Target, a JAB domain-containing protein from Alphaproteobacteria: MQPLIDLYLEGHTVERCGFIFRDGSIVEIDNVHSEPERGFRMDPKQILEHVDNPDLVGTWHTHPGGDPNLSQEDYAGFLSWPHLEHHIVGELRGTPTVESFVIDNGLVLKK

Starting nanobody, numbered sequentially along the chain, as is the target: QVQLQESGGGLVQAGGSLRLSCAASGRTEYVFAMGWFRQAPGKEREFVAAINLRGGYTYDADSVKGRFAISRDNAKNTVYLQMNSLKPEDTAVYYCAAGEGFLFGSTSDKDNYWGQGTQVTVSS

Here is the predicted structure of the unmutated complex.
Amino acid sequence: MQPLIDLYLEGHTVERCGFIFRDGSIVEIDNVHSEPERGFRMDPKQILEHVDNPDLVGTWHTHPGGDPNLSQEDYAGFLSWPHLEHHIVGELRGTPTVESFVIDNGLVLKK
Amino acid sequence: QVQLQESGGGLVQAGGSLRLSCAASGRTEYVFAMGWFRQAPGKEREFVAAINLRGGYTYDADSVKGRFAISRDNAKNTVYLQMNSLKPEDTAVYYCAAGEGFLFGSTSDKDNYWGQGTQVTVSS
């Protein structure tokens, strides 16, 4: 998860988001959320470029200045993509931290 | 733009069933998920069920698991919420939602497409 930590340390004020692939590479997707400091929405045209790739294994997004815990928006979004692992990058006591989540029987579980 | 039209709400006795429908129209090629949320008076909107339109995966909130089932008819861009064994606590306005990447269940209405809501009232 070091690439996500490195990205987080760039010091942005808006949420950033994207995909992670089987080989560990990440792709950033434009955040087109109307309030990007408080949430993310991936650009749907860019989603279409990747969504059918069989090597797509996960999503990621950042909580700039916030903890890597689930919001209600994150919860609903993760349930919509249950076959993927979901990663949130935030801070625990000032330390950049990645939390990872999986979906099991309609429940979002911390990995 | 995507427009969502709900139907199927109404009054039903406890233990009864209803089926809600939500038809999506407009630029639906970017809609990857659809779902249902509900809001009882004085409460926040809560997630009920969702379906991923690419893989057909479905998810239900614990409060409705085993009683409600979401399904789809992609030929008409329509999702259904089959509600069985209804209880008075299921009384709420039910909203259809569509997400162009994720469904948002928050107060940020600008980032989801939402229907107008359909009232479901379950009497004892």

All structures and effects here are computed, with each outcome drawn from comparing predicted interfaces rather than from measurement.

## Mutant 1: Y30G + A33D

Predicted affinity after Y30G + A33D is sharply reduced. In the parent sequence (the best design so far), Y30 of CDR1 lies against the target's helical P44, K45 and L48, while A33 only grazes the target's S80. Glycine removes that aromatic cover, and aspartate adds a charge at the interface. The mutant has no reliable pose, and either swap could be responsible.

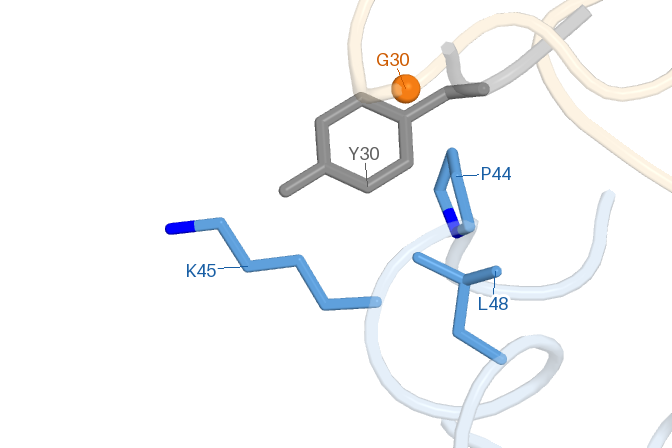
Y30G, with the old side chain in gray, the new residue in orange and the target's P44, K45 and L48 in blue. The close-ups each come from a single predicted structure, whose polar contacts are dashed; a bond that most other predictions lack is treated as absent in the text.

## Mutant 2: F32P + G105P

Following F32P + G105P, predicted binding is greatly reduced. F32 in CDR1 normally fills a hydrophobic patch made of the target's P44, I47, L48 and W81, while G105 in CDR3 skims its E73 and A76. The model cannot place this mutant with confidence, plausibly because the ring is gone and the prolines constrain both loops.

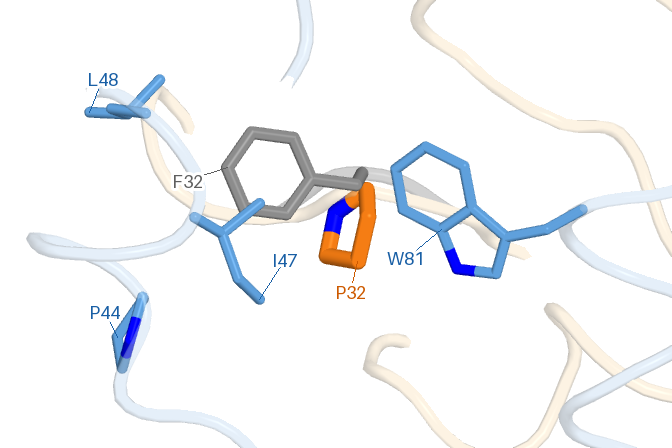
F32P overlaid on the parent's pose, with the target's P44, I47, L48 and W81.

## Mutant 3: F32G + F102V

Modelled binding, given F32G + F102V, drops steeply. F102 in CDR3 sits among the target's F40, M42, T59, G77 and W81, so it shares W81 with F32. Shrinking both phenylalanines probably leaves too little to fill this greasy surface, and no convincing pose emerges.

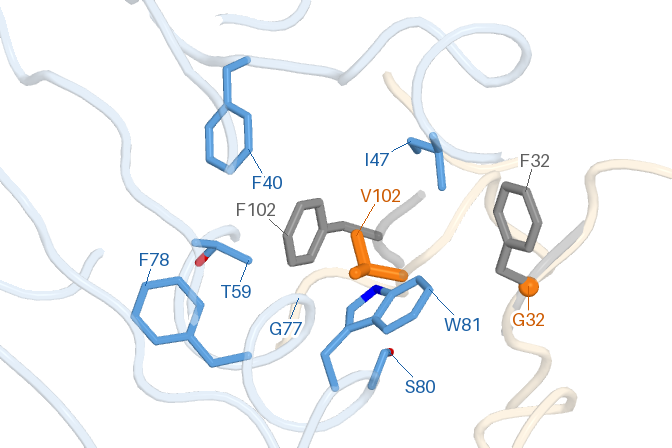
F32G + F102V overlaid on the parent's pose, with target residues including F40, I47, T59 and W81.

## Mutant 4: G55F + Y59W + S106T

Our model suggests that G55F + Y59W + S106T enhances recognition of the target. In CDR2, G55 has no consistent contact, whereas F55 reaches the target's V51, W81 and H83. W59 keeps the tyrosine's contact with the target's L79 and extends to S80. In CDR3, T106 rests on the target's E73 just as serine does. The added aromatic surface is the likeliest benefit, though no swap is isolated. This becomes the parent sequence.

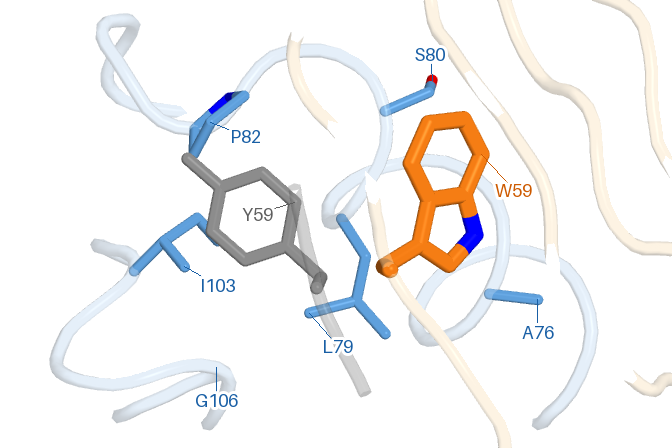
Y59W beside the target's A76, L79, S80 and P82.

## Mutant 5: G101W + T106K

Now, when it comes to G101W + T106K, predicted binding gets much worse. G101 in CDR3 lies just within reach of the target's R41, M42 and I47, yet tryptophan finds no stable contact. K106 leaves the target's E73, despite the opposite charge, and merely brushes its H33 and F40.

The pose shifts. The binder's E100 gains the target's P44, but F102 loses M42, T59 and its backbone hydrogen bond to W81. The extra bulk may be dislodging the loop.

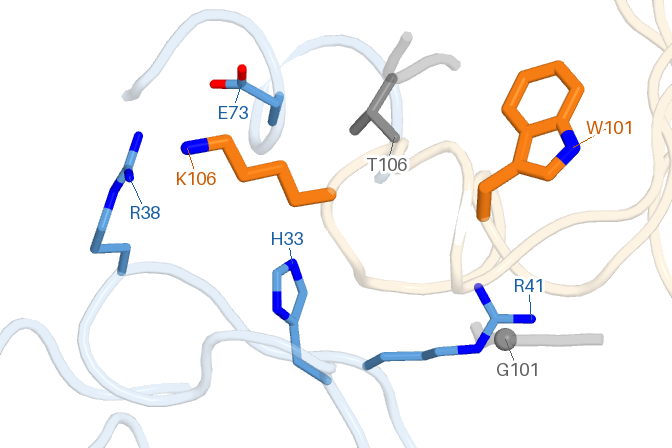
G101W + T106K, with the parent overlaid on the new pose, near the target's H33, R38, R41 and E73.

## Mutant 6: G105S + K110R

Following G105S + K110R, the binder is expected to bind more weakly. S105 loses glycine's faint touch on the target's A76, and R110 does not reproduce the lysine's salt bridge to the target's E35. The binder's T106 and D111 also stop packing against E73 and R41, respectively. Keeping the charge does not keep the geometry here.

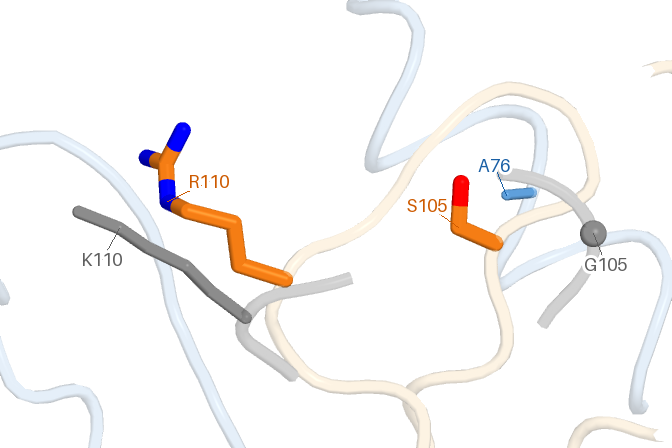
G105S + K110R, with the parent overlaid on the new pose, near the target's A76.

## Mutant 7: F55E + W59Y + E100D

Predicted affinity after F55E + W59Y + E100D is reduced. E55 hydrogen-bonds to the target's H83 but gives up V51 and W81. Y59 holds the target's L79 and trades S80 for P82, while D100 keeps the salt bridge to its R41 and touches P44.

Elsewhere, the binder's F102 loses its backbone bond to W81, and L103 comes off the target's F40 and G77. The new polar contact apparently cannot repay the lost packing.

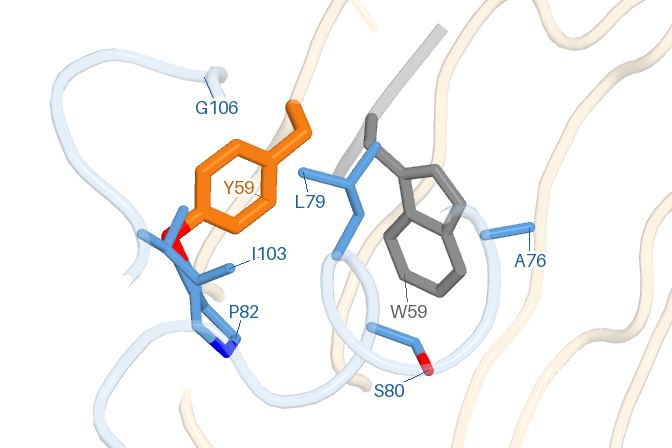
W59Y beside the target's A76, L79, S80 and P82.

## Mutant 8: R54I + D111Y

Following R54I + D111Y, modelled binding is heavily reduced. In the parent sequence, R54 of CDR2 leans on the target's V51 and pairs with its D52, while D111 of CDR3 pairs with its R41. Neither replacement can form a salt bridge, which may explain why no dependable pose is found.

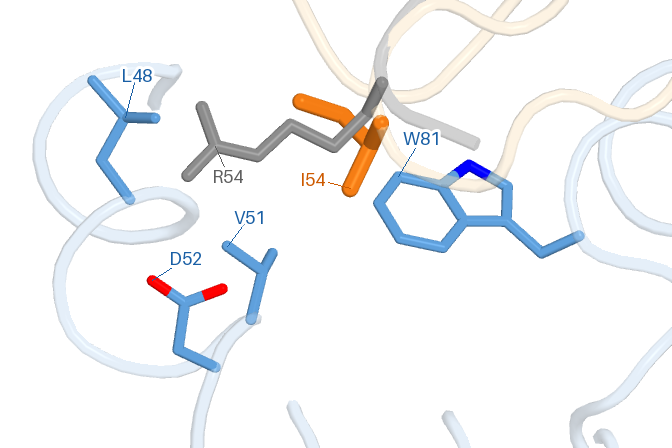
R54I near the target's L48, V51, D52 and W81.

## Mutant 9: Y30G + F55R + W59Y

Predicted binding, given Y30G + F55R + W59Y, drops sharply. The swaps strip the ring from the target's P44 helix, put a charge where F55 meets its V51 and W81, and shrink the ring over its L79. As with the earlier Y30G mutant, the pose is uncertain, so the individual costs are unknown.

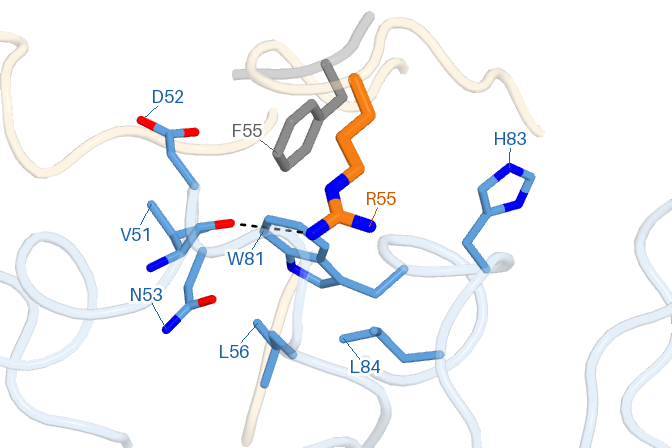
F55R with target residues including V51, D52, W81 and H83.

## Mutant 10: A33Q + R54H + D111Q

Our model suggests that A33Q + R54H + D111Q improves recognition of the target. Q33 reaches the target's S80 with a hydrogen bond that alanine cannot make. H54 stays on the target's V51 and hydrogen-bonds to D52. Q111 hydrogen-bonds to the target's R41 and the backbone of its V32.

Compared with mutant 8, this suggests that both salt bridges are dispensable when suitable polar partners replace them, though Q33 may be compensating. All three swaps enter the parent sequence.

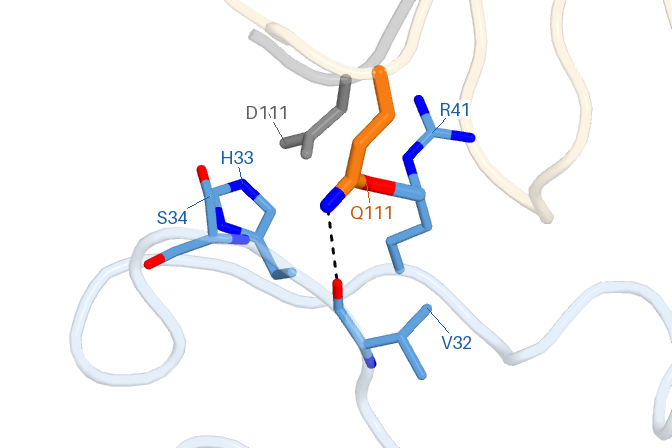
D111Q with the target's V32, H33, S34 and R41.

## Mutant 11: N52Q + Y57T + F104N

When it comes to N52Q + Y57T + F104N, modelled binding gets far worse. In CDR2, N52 hydrogen-bonds to the backbone of the target's S80, whereas the longer Q52 rests on W81 instead. T57 keeps the target's P82 but loses H83. In CDR3, F104 only skims the target's A76 and G77, while N104 bonds to the backbone of its M42.

The binder moves, bringing W59 onto the target's P82 and D109 onto H33 and S34. Those gains seem not to offset Q33 losing S80 and F102 losing F40 and M42.

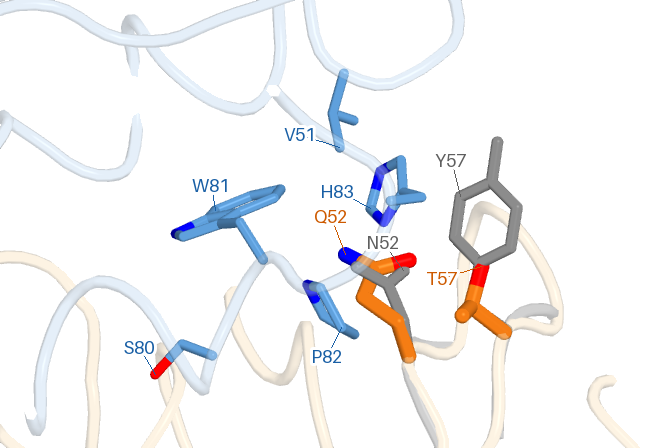
N52Q + Y57T, with the parent overlaid on the new pose, near the target's S80, W81, P82 and H83.

## Mutant 12: N52S + F102R + S108H

Following N52S + F102R + S108H, the binder is predicted to bind much more weakly. In the parent sequence, F102 nestles among the target's F40, M42, T59, F78, W81 and H86, a largely nonpolar pocket that should suit arginine poorly. The other swaps alter N52's hydrogen bond partner site at the target's S80 and S108's at its E73. With no trustworthy pose, the buried charge is only a suspect.

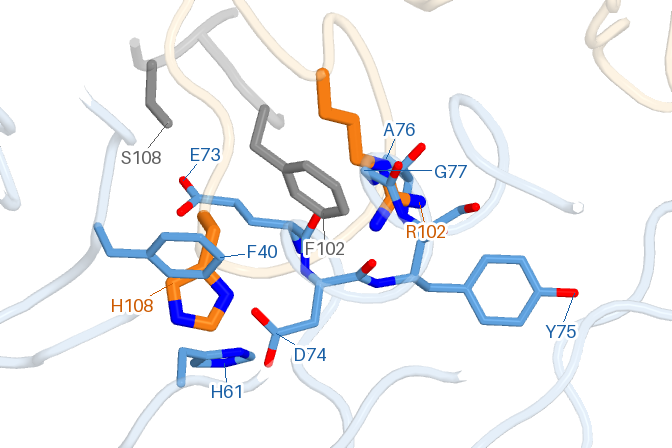
F102R + S108H overlaid on the parent's pose, with target residues including F40, E73, G77 and F78.

## Mutant 13: Y57F + F102W + F104H

Computed affinity after Y57F + F102W + F104H is greatly reduced. F57 keeps the target's P82 and H83. W102 stays in the pocket and touches G77, but loses T59, H86 and the backbone bond to W81, so the larger ring may not seat as deeply.

H104 gains a bond to the backbone of the target's E73, and the binder's K110 gains one to R41. Meanwhile, H54 packs less against the target's D52, T106 leaves E73, and Q111 loses its bond to R41.

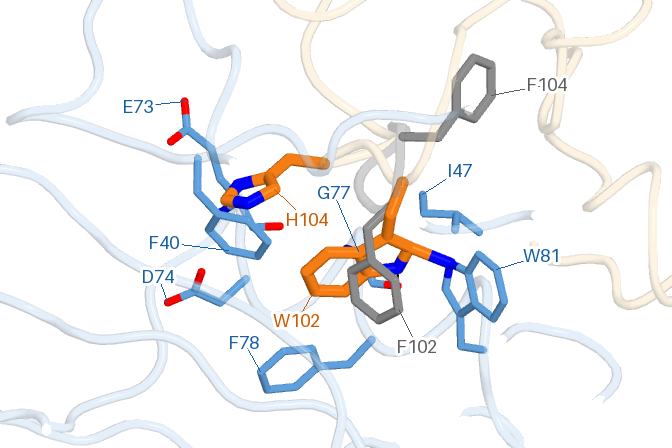
F102W + F104H with target residues including F40, E73, F78 and W81.

## Mutant 14: L53T + L103T

Following L53T + L103T, predicted binding is enhanced. Position 53 in CDR2 has no lasting contact with either side chain. In CDR3, T103 keeps the target's G77 and exchanges F40 for E73. A small polar residue may suit that acidic neighbor, but the contacts do not really explain the gain. Both swaps join the parent sequence.

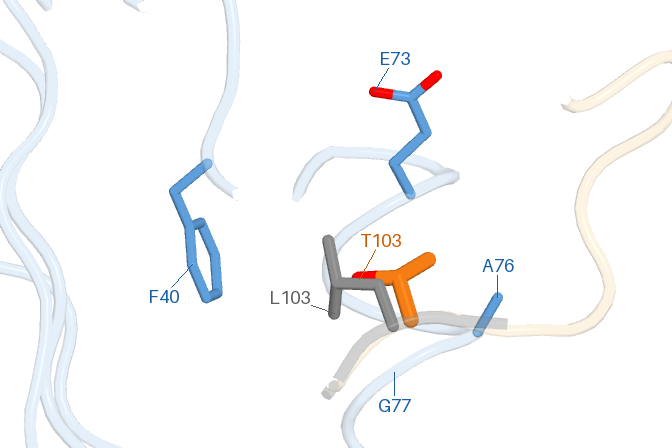
L103T with the target's F40, E73, A76 and G77.

## Mutant 15: Y30I + F104K

Modelled binding, given Y30I + F104K, falls a long way. I30 reaches only the target's P44, leaving K45 and L48. K104 forms salt bridges with the target's E15 and D74, and the binder's E100, F102 and T103 gain hydrogen bonds along the target's F40 to M42.

However, E100 leaves P44, Q33 loses its bond to S80, and F102 loses its backbone bond to W81. The lysine may be pulling CDR3 out of place, or the missing tyrosine may simply cost too much.

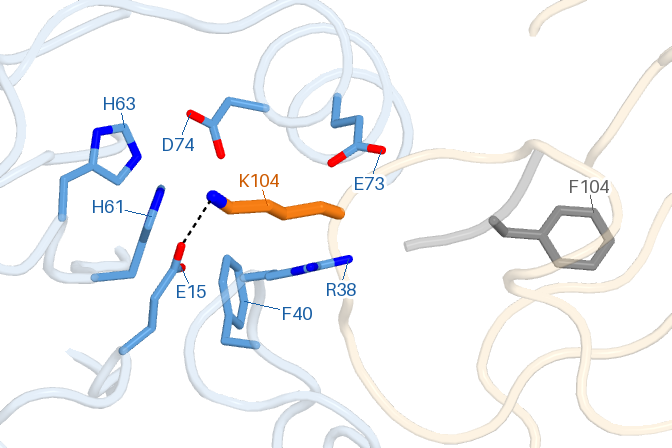
F104K, with the parent overlaid on the new pose, near target residues including E15, F40, E73 and D74.

## Mutant 16: H54Y + W59Y

Our model suggests that H54Y + W59Y strongly hinders recognition of the target. Y54 retains the target's V51 and the hydrogen bond to D52. Y59 holds L79 but loses S80, and the binder's Q33 loses its bond to that same serine. Weaker contact at S80 may contribute, although these modest changes hardly account for so large a drop.

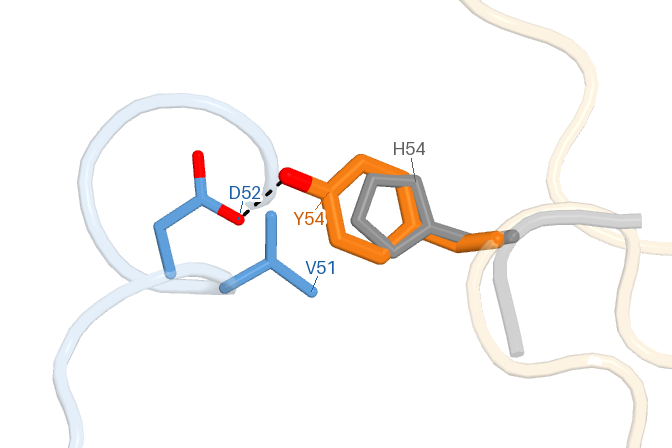
H54Y beside the target's V51 and D52.

## Mutant 17: Y30Q + Y57L + F104I

As for Y30Q + Y57L + F104I, predicted binding gets much worse. The swaps remove aromatic rings from the target's P44 helix, its P82 and H83 loop, and the edge of its A76 and G77. No credible pose results, perhaps because these side chains cannot supply the same broad, flat surfaces.

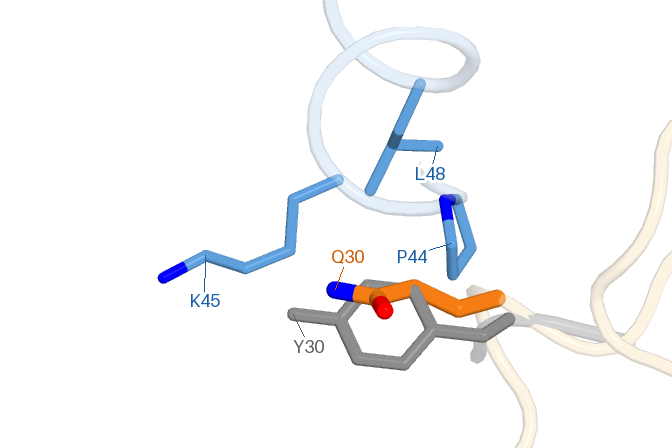
Y30Q with the target's P44, K45 and L48.

## What this target wants

The best design is mutant 14, which carries A33Q + L53T + R54H + G55F + Y59W + L103T + S106T + D111Q. It has a confident modelled interface and is predicted to bind far better than the starting nanobody.

Final sequence: QVQLQESGGGLVQAGGSLRLSCAASGRTEYVFQMGWFRQAPGKEREFVAAINTHFGYTWDADSVKGRFAISRDNAKNTVYLQMNSLKPEDTAVYYCAAGEGFTFGTTSDKQNYWGQGTQVTVSS

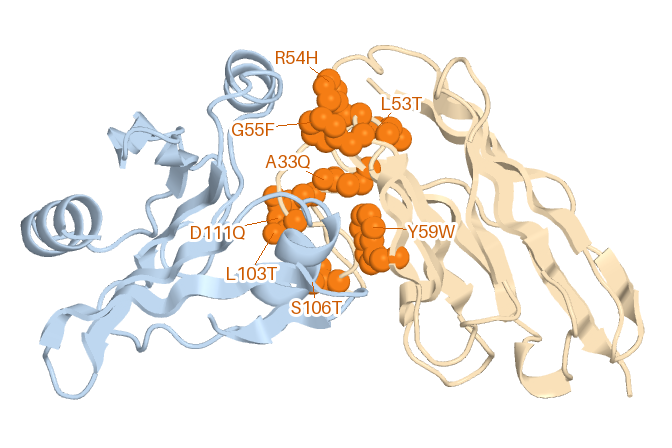
The final complex, with the target in pale blue, the binder in pale orange and the changed side chains as orange spheres.

The predictions favor aromatic rings around the target's W81 and the neighboring helices. The binder's F102 fills the pocket by F40, M42 and F78, where mutants with valine, arginine or tryptophan all fare badly. Y30 and F32 cover the helix from P44 to L48, while F55, Y57 and W59 cover V51 and the stretch from L79 to H83.

Around that core, the predictions favor well-placed polar groups on the binder: Q33 and N52 for the target's S80, H54 for its D52, and an acidic E100 for its R41. The small T103 and T106 sit well against the target's E73.

They disfavor shrinking the aromatic rings, adding bulk at the binder's G101 or G105, and replacing F104, even though it makes little direct contact. New hydrogen bonds and salt bridges are no bargain when F102's seating or the contacts to S80 suffer. Since every mutant combines swaps, these preferences are inferences from recurring patterns.